User: The target is the FDX-ACB domain of the phenylalanine--tRNA ligase beta subunit from Campylobacter jejuni: SKFPAITRDLSVLIPKGFEYNQIKNCIEELNLEILENFRLVDIYSDENLKEFYSITISFSFRDINKTLEDNQVNECMDKILNTLKNLGLDLR

The starting binder is an antibody Fv: VH: QVQLVQSGSELKKPGASVRISCKASGYTFTNYAMNWVRQAPGQGLEWMGWITTLLGKITYAQAFTGRFVFSLDTSVNTAYLQINSLEAGDTAVYYCARDSRNYLNPLEYWGQGTLVTVSS VL: QSALTQPPSASGSPGQSVTISCTGTSSNIGRRNYVSWYQQHPGSAPKLIIYEVSKRPSGVPDRFSGSKSGNTASLTVSGLQAEDEADYYCSSSDESFIIVFGGGTKLTVL

Structure prediction before any mutation:
């Protein structure tokens, strides 16, 4: 595509034993037209997180026909955040 | 097809407790939080809070942080609202409602409502 | 008091248009595009008729429309019909995902 992507990252606290595929499937079910892909880019754990891991998910947004505006991406991010909240997951 | 079926109406005396059930079908129960909404006779809609069905995380609206208890039985796709120490002011229809997830704030699917009457 | 202010009543004749207002703050209406409207007939649960300010769920007639200006959202019912007689509630949420409802408007079809 000749139009640039916009990238946004989220860091999410996940209880041990929680499967990333649940998050992936719920985000895919949103069918966000401008979401080109998203991927797990980091996993972080330390003693202070106890029964949680921190993951970072990177989201890439693009429209094949035009340059995206920030408010379009922000609306998609709001829907993704609402999905995480419905699952009971907190941001880090 | 998404369906939320609530338990039947209740007539209670002040001081008693009541538990309302909301059985969900037609979707993956653990993917969506369950909301509770109160409507007193002749009054508007009042959001009571929600419970996330996978992790059981609860948020109560400020007015409902005392005698109201949300819970789940995920083995039967059911959410519960328990009201303790019932008062006459608790007389209302109580609805369960599922979040849309795609959009902040739309409660797309609603149960039929459960009337609780508190009378001496 | 409701966090969103609606007029308690509205009325119109069949075929006319009626607009119901919903006034909030910059944090729940002005800066956000997540206003929803619900229709409730007596004895029934509310039904979602407008989301994201102006969008209609499948099956909702296009004579229901939504808009906003500043901190005020509006529901317009055009081509008013008898079955439109109902209570109407606006709703929104803030950054904390706390849901608030308007106080409701009883729409009467004369």
């Amino acid at each position: 595509s000749k139009f640039p992507a916009i990238t946004r990252d989220l860091s999410v606290l996940i209880p041990k034993g929680f499967e990333y595929n649940q998050i992936k499937n719920c985000i895919e079910e949103l069918n966000l037209e401008i979401l080109e892909n998203f991927r797990l880019v980091d996993i972080y754990s330390d003693e202070n997180l106890k029964e949680f891991y921190s993951i970072t998910i990177s989201f890439s947004f693009r429209d094949i026909n035009k340059t995206l505006e920030d408010n379009q991406v922000n609306e998609c991010m709001d829907k993704i955040l609402n999905t995480l909240k419905n699952l009971g997951l907190d941001l880090r | 097809q998404v369906q939320l079926v609530q338990s039947g109406s209740e007539l209670k005396k002040p001081g008693a407790s009541v538990r309302i059930s909301c059985k969900a079908s037609g979707y993956t129960f653990t993917n969506y939080a369950m909301n509770w909404v109160r409507q007193a006779p002749g009054q508007g809609l009042e959001w009571m809070g929600w419970i996330t069905t996978l992790l059981g995380k609860i948020t109560y609206a400020q007015a409902f942080t005392g005698r109201f208890v949300f819970s789940l039985d995920t083995s039967v796709n059911t959410a519960y609202l328990q009201i303790n120490s019932l008062e006459a002011g608790d007389t209302a229809v109580y609805y369960c409602a599922r979040d849309s997830r795609n959009y902040l704030n739309p409660l797309e699917y609603w149960g039929q409502g459960t009337l609780v009457t508190v009378s001496s | 008091q409701s966090a969103l202010t609606q007029p308690p009543s509205a009325s119109g004749s069949p075929g006319q248009s009626v607009t119901i207002s919903c006034t909030g703050t910059s944090s729940n209406i002005g800066r956000r595009n997540y206003v929803s409207w619900y229709q409730q007939h007596p004895g029934s649960a509310p039904k979602l008729i407008i989301y994201e300010v102006s969008k209609r769920p499948s099956g909702v007639p296009d004579r229901f429309s939504g808009s906003k200006s500043g901190n005020t959202a509006s529901l317009t019912v055009s081509g008013l019909q008898a079955e439109d007689e109902a209570d109407y509630y606006c709703s929104s949420s803030d950054e904390s995902f706390i849901i608030v409802f308007g106080g409701g408007t009883k729409l009467t079809v004369l």

Where does it sit?

Expert: It lies along the target helix spanning Asn74 to Leu87 and the following loop, Gly88 to Asp90, and also reaches Pro15, Phe18, Cys26 and Leu30. All structures, and the effect of every swap, come from computer predictions rather than measurements. Binder residues are marked VH or VL, unmarked ones belong to the target, and numbering is sequential along each chain.

User: What happens in the first step, VL Y34H?

Expert: The swap is predicted to be neutral. VL Tyr34 rests against target Asp78 and hydrogen-bonds to it, whereas histidine only grazes it, suggesting that this contact contributes little. The starting design remains the current lead, against which each step is judged.

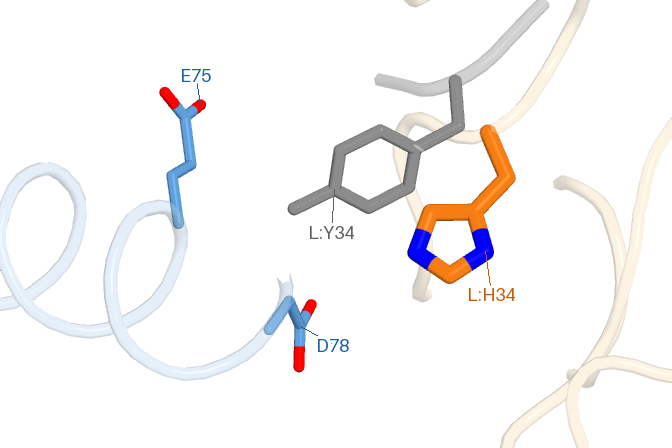
VL Y34H, with the old side chain in gray, the new one in orange, and target Glu75 and Asp78 in blue. Here and below, any dashes link polar atoms that lie close in one sampled model; the discussion ignores those that don't recur across predictions.

User: And VH N102W?

Expert: Computed binding goes down sharply. VH Asn102 lies against target Leu30, but the tryptophan variant cannot be placed reliably, so its contacts are unknown. The large ring may simply lack room.

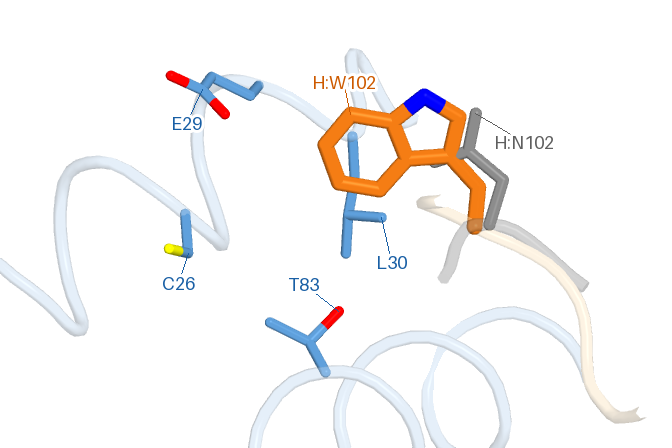
VH N102W, overlaid on the earlier design's pose, with target Cys26, Glu29, Leu30 and Thr83.

User: What about VH T52K?

Expert: It is predicted to be strongly deleterious. VH Thr52 nestles against target Asn86, Leu87 and Gly88, where the helix ends. The lysine variant has no trustworthy placement, though a long, charged side chain plausibly fits badly in such close quarters.

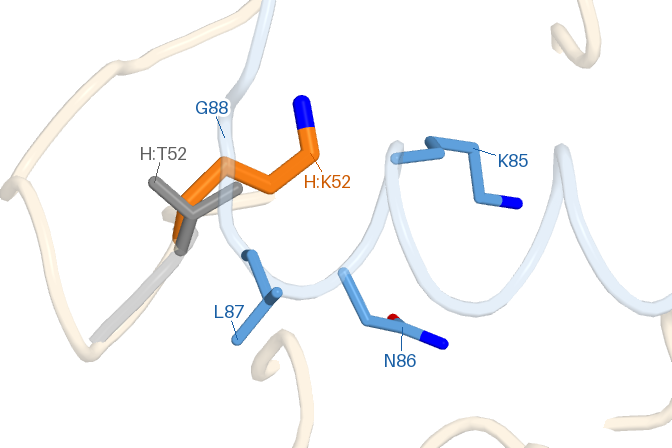
VH T52K with target Lys85, Asn86, Leu87 and Gly88.

User: What does VH R101L do?

Expert: Computed binding goes up, and this becomes the current lead. The arginine touches target Cys26 and Thr83 and forms a salt bridge with Glu29; leucine trades these for packing against Asn86. Elsewhere, VH Lys57 gains contact with Gly88, VH Thr52 loses Leu87, and VL Lys55 no longer sits near the like-charged Lys79. A shorter, nonpolar side chain may settle against the helix well enough to outweigh the lost salt bridge.

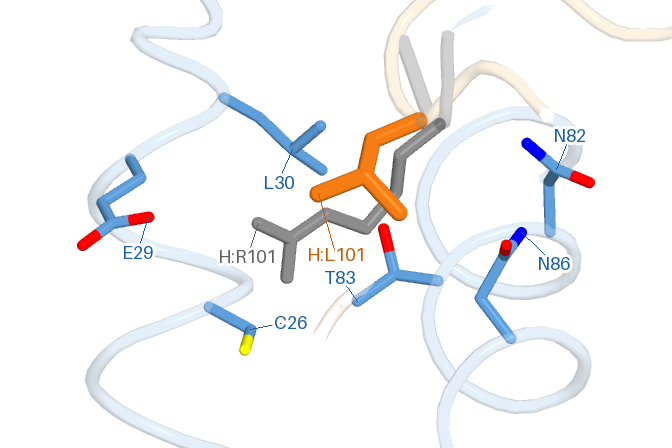
VH R101L with target Cys26, Glu29, Thr83 and Asn86.

User: How does VL Y34F fare?

Expert: Computed binding is essentially unchanged, so the swap is not kept. Phenylalanine still leans on target Asp78 but lacks the hydroxyl for the hydrogen bond, while VL Arg32 gains a salt bridge to that aspartate. As with histidine, the hydrogen bond looks dispensable.

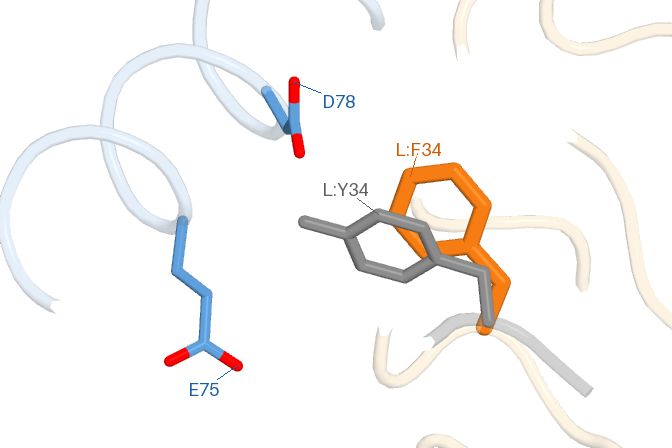
VL Y34F beside target Glu75 and Asp78.

User: And VH L55F?

Expert: This one is predicted to be deleterious. In the current lead, VH Leu55 touches target Phe18 and Gly88. Phenylalanine keeps Phe18 and reaches Pro15 and Leu89 but leaves Gly88, and VH Thr52 regains Leu87. Losing Gly88 may matter, though the contacts do not clearly explain the drop.

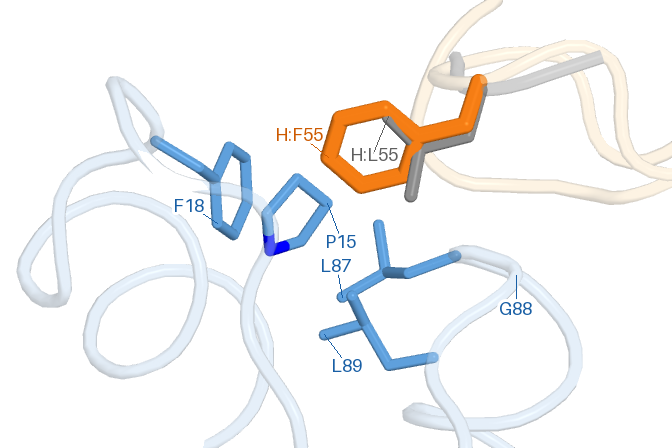
VH L55F with target Pro15, Phe18, Gly88 and Leu89.

User: What comes of VH D99L/VL Y34K?

Expert: Computed binding goes down a long way. In the current lead, VH Asp99 forms a salt bridge with target Lys85 and a hydrogen bond with Asn86; leucine can make neither and just brushes Asn86. VL Lys34 loses the tyrosine's hold on Asp78 despite its complementary charge. Among other shifts, a backbone hydrogen bond between VH Ser100 and Asn82 disappears. The tolerance seen at VL 34 points toward the lost aspartate, but this step cannot separate the swaps.

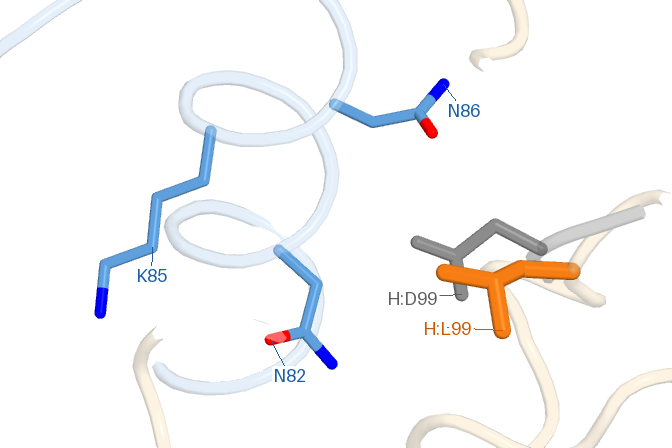
VH D99L with target Asn82, Lys85 and Asn86.

User: What about VH P106A?

Expert: It is predicted to be beneficial and joins VH R101L in the current lead. Neither proline nor alanine makes a lasting contact with the target. Nearby, VH Asn102 gains packing against Leu30, while VH Asp99 loses its hydrogen bond to Asn86. The effect is presumably indirect: removing proline's backbone constraint may let the CDR-H3 loop sit differently.

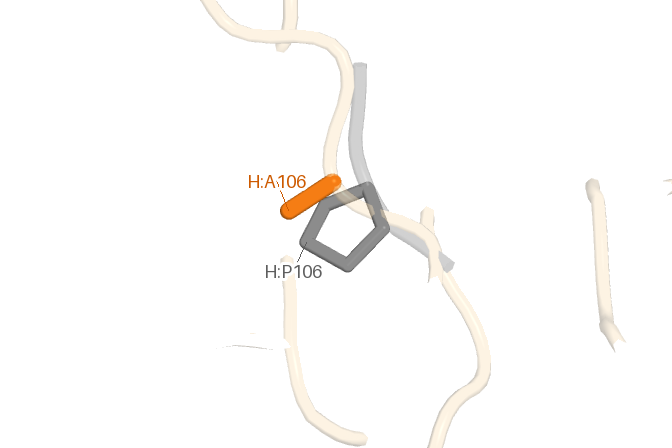
VH P106A, with no target residue near enough to draw.

User: And VL F97W?

Expert: The prediction is neutral, leaving the current lead as it is. Both rings lie against target Leu81, Asn82 and Lys85, so this face of the helix seems to accept a larger aromatic without rewarding it.

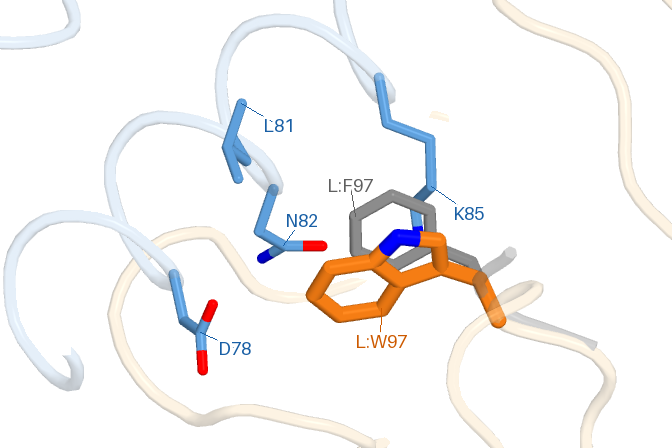
VL F97W with target Asp78, Leu81, Asn82 and Lys85.

User: What does VH D99R do?

Expert: Computed binding goes down. The aspartate pairs with target Lys85 and presses against Asn86, whereas arginine only skims Asn82. Reversing the charge next to a lysine is the likely cost, and a new contact between VH Leu101 and Leu30 does not make up for it.

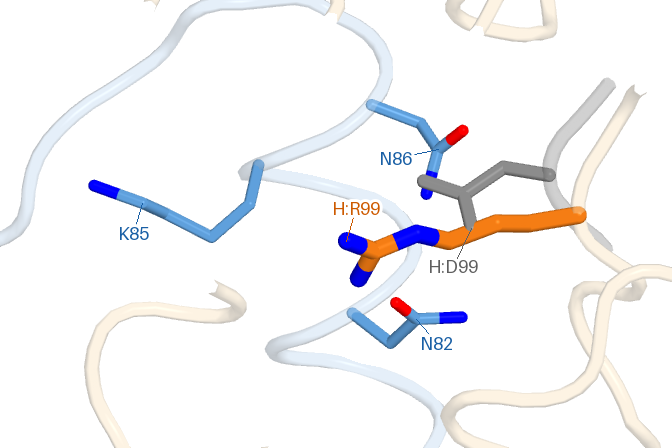
VH D99R near target Asn82, Lys85 and Asn86.

User: How about VH L101E?

Expert: That swap is predicted to be deleterious. VH Leu101 rests on target Asn86 and has a backbone hydrogen bond to Asn82. Glutamate loses both and hardly reaches Leu30. The VH Ser100 bond to Asn82 also goes, and VH Asp99 exchanges packing on Asn86 for a hydrogen bond. Since leucine outdoes both arginine and glutamate, this position appears to prefer an uncharged side chain.

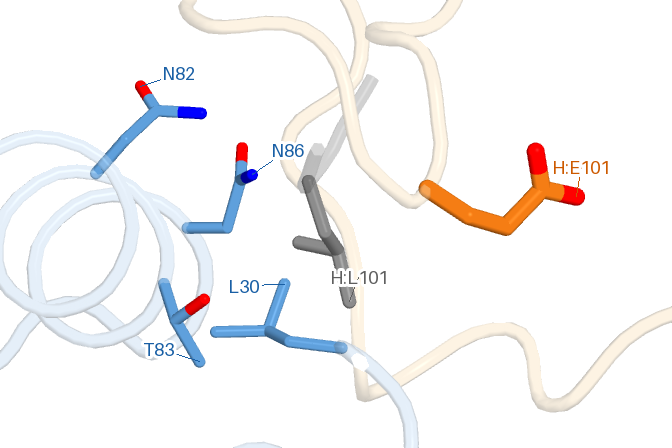
VH L101E with target Leu30, Asn82, Thr83 and Asn86.

User: And VH A33G/VL F97Y?

Expert: Computed binding goes down with this pair. VH Gly33 keeps the backbone hydrogen bond to target Asn86 but loses the packing of alanine's methyl group. VL Tyr97 retains Lys85 while giving up Leu81 and Asn82. VH Trp50 gains contact with Asn86, but VH Asp99 loses its salt bridge and VH Asn102 leaves Leu30. Either swap, or both, could be responsible.

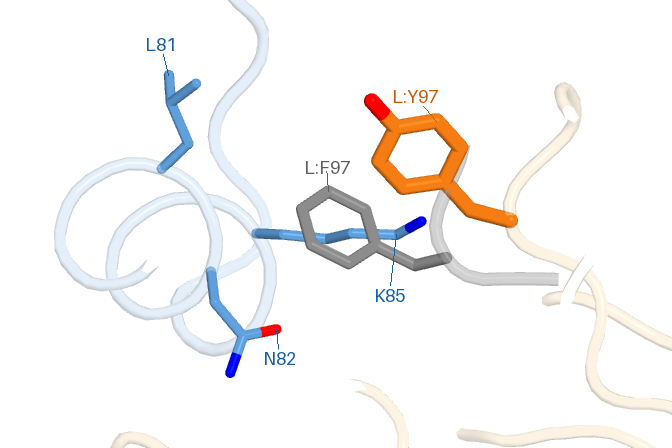
VL F97Y with target Leu81, Asn82 and Lys85.

User: What happens with VL F97H?

Expert: A deleterious effect is predicted. Of phenylalanine's partners, target Leu81, Asn82 and Lys85, histidine keeps only the last. The VH Asp99 salt bridge breaks again, although VH Leu101 picks up Thr83. With tryptophan tolerated, the patch seems to favor a large, mostly nonpolar ring.

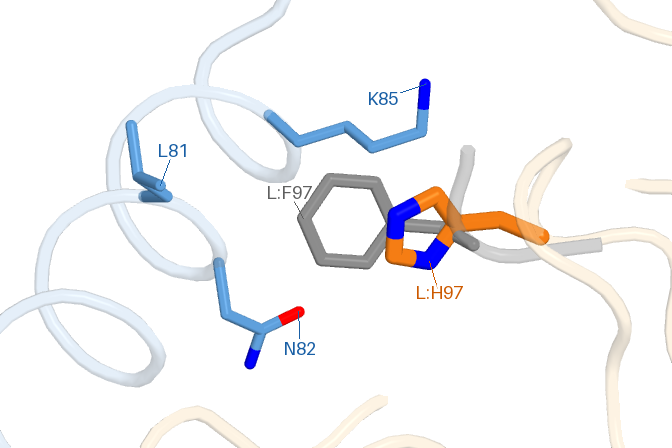
VL F97H beside target Leu81, Asn82 and Lys85.

User: What about VH Y103K/VL R31Y?

Expert: Computed binding goes up, and both swaps enter the current lead. Neither position touches the target consistently, before or after. Around them, VH Asp99 recovers its hydrogen bond to Asn86, VH Asn105 gains one to Lys85, and VH Leu101 meets Thr83. Meanwhile VH Leu55 leaves Leu89, and the hydrogen bonds from VH Ser100 to Asn82 and VL Tyr34 to Asp78 are lost. The loops may be readjusting around the helix, and neither swap can be credited alone.

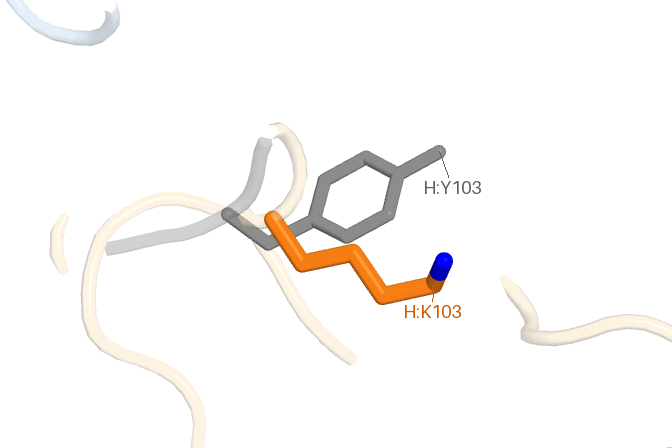
VH Y103K, with no target residue within drawing range.

User: And VH N31H/A33W?

Expert: Together they are predicted to be highly deleterious. VH His31 keeps the asparagine's contact with target Cys26 and adds a hydrogen bond to Glu29, while VH Trp33 keeps alanine's contacts with Asn86 and adds Lys85. However, VH Asp99 loses its salt bridge to Lys85 and its packing on Asn86, and VH Asn105 loses its bond to Lys85. The tryptophan may crowd out these partners, though its effect is not isolated here.

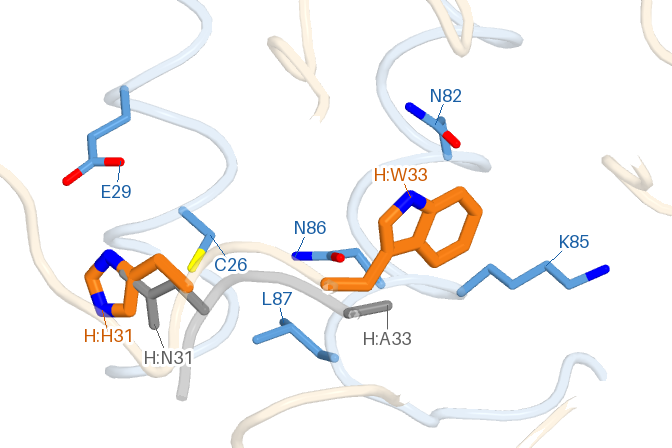
VH N31H/A33W with target Cys26, Glu29, Lys85 and Asn86.

User: How does VH N105F fare?

Expert: Computed binding goes down. Asparagine's hydrogen bond to target Lys85 gives way to a glancing contact with Asn82, and the VH Asp99 salt bridge is lost too. Extra packing by VH Trp50, VH Leu55 and VH Leu104 apparently cannot replace polar partners for the lysine's charged tip.

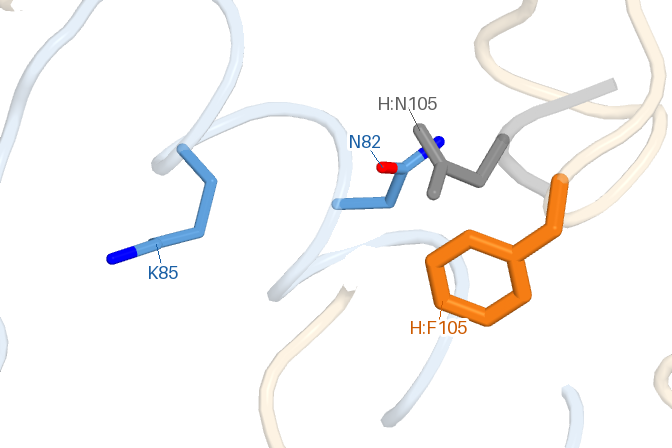
VH N105F with target Asn82 and Lys85.

User: What does VH A33Y do?

Expert: It sends computed binding steeply down. Tyrosine preserves alanine's backbone bond and packing with target Asn86 and adds a hydrogen bond to Lys85. Yet VH Asp99 loses its salt bridge and its packing on Asn86, and VH Leu101 loses its backbone bond to Asn82. This single swap supports the idea that bulk at VH 33 displaces more valuable CDR-H3 contacts.

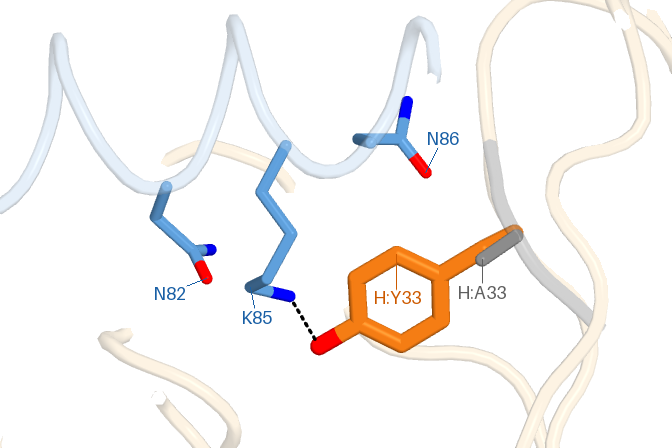
VH A33Y with target Asn82, Lys85 and Asn86.

User: And VH L55Y?

Expert: It is predicted to be neutral and is not kept. In the current lead, leucine touches target Pro15 and Gly88; tyrosine keeps both, adds Phe18, and hydrogen-bonds to the Gly88 backbone. Among other shifts, VH Leu54 loses Gln22 and VH Asp99 loses packing on Asn86. Given the drop with phenylalanine in an earlier lead, the hydroxyl may offset a cost of the ring.

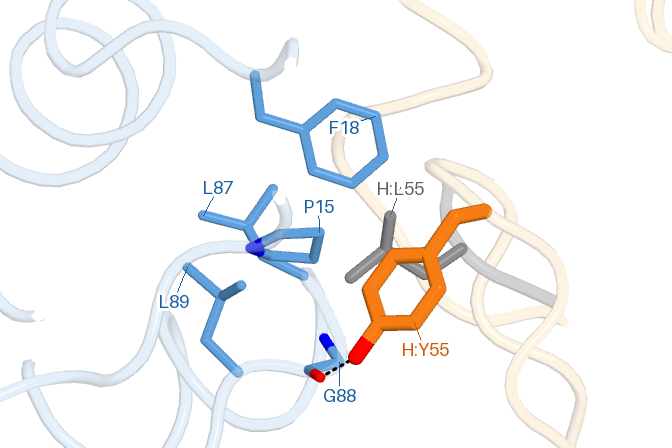
VH L55Y with target Pro15, Phe18, Gly88 and Leu89.

User: Which design comes out best overall?

Expert: The one carrying VH R101L/Y103K/P106A and VL R31Y. Its computed binding is far above the starting design's, and its interface is predicted with confidence. Its sequence is: VH: QVQLVQSGSELKKPGASVRISCKASGYTFTNYAMNWVRQAPGQGLEWMGWITTLLGKITYAQAFTGRFVFSLDTSVNTAYLQINSLEAGDTAVYYCARDSLNKLNALEYWGQGTLVTVSS VL: QSALTQPPSASGSPGQSVTISCTGTSSNIGYRNYVSWYQQHPGSAPKLIIYEVSKRPSGVPDRFSGSKSGNTASLTVSGLQAEDEADYYCSSSDESFIIVFGGGTKLTVL

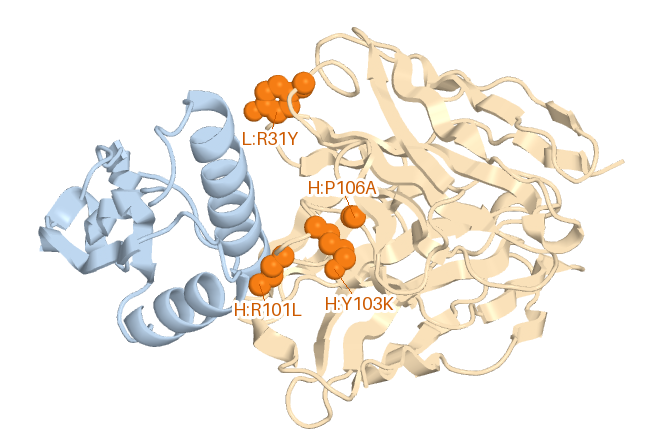
The whole final complex, with the target in pale blue, the binder in pale orange, and side chains that differ from the start as orange spheres.

User: So what does this target want from a binder?

Expert: The predictions favor a close fit around target Lys85 and Asn86: aspartate at VH 99 and asparagine at VH 105 as polar partners, a small alanine at VH 33, and leucine rather than a charged residue at VH 101. They also favor phenylalanine or tryptophan at VL 97, across Leu81, Asn82 and Lys85.

At the helix end, the modelled interface uses a compact VH Thr52, leucine or tyrosine at VH 55, and VH Lys57 paired with Asp90. Farther back along the helix, VL Arg32 pairs with Asp78 and VL Glu52 with Lys79, though no swap tests these salt bridges directly. VL 34 tolerates histidine or phenylalanine, and loop positions that do not touch the target can still raise computed binding.

The predictions argue against large rings at VH 33, 102 and 105, lysine at VH 52, phenylalanine at VH 55 and histidine at VL 97. Above all, they disfavor new contacts gained at the expense of the salt bridge between VH Asp99 and target Lys85.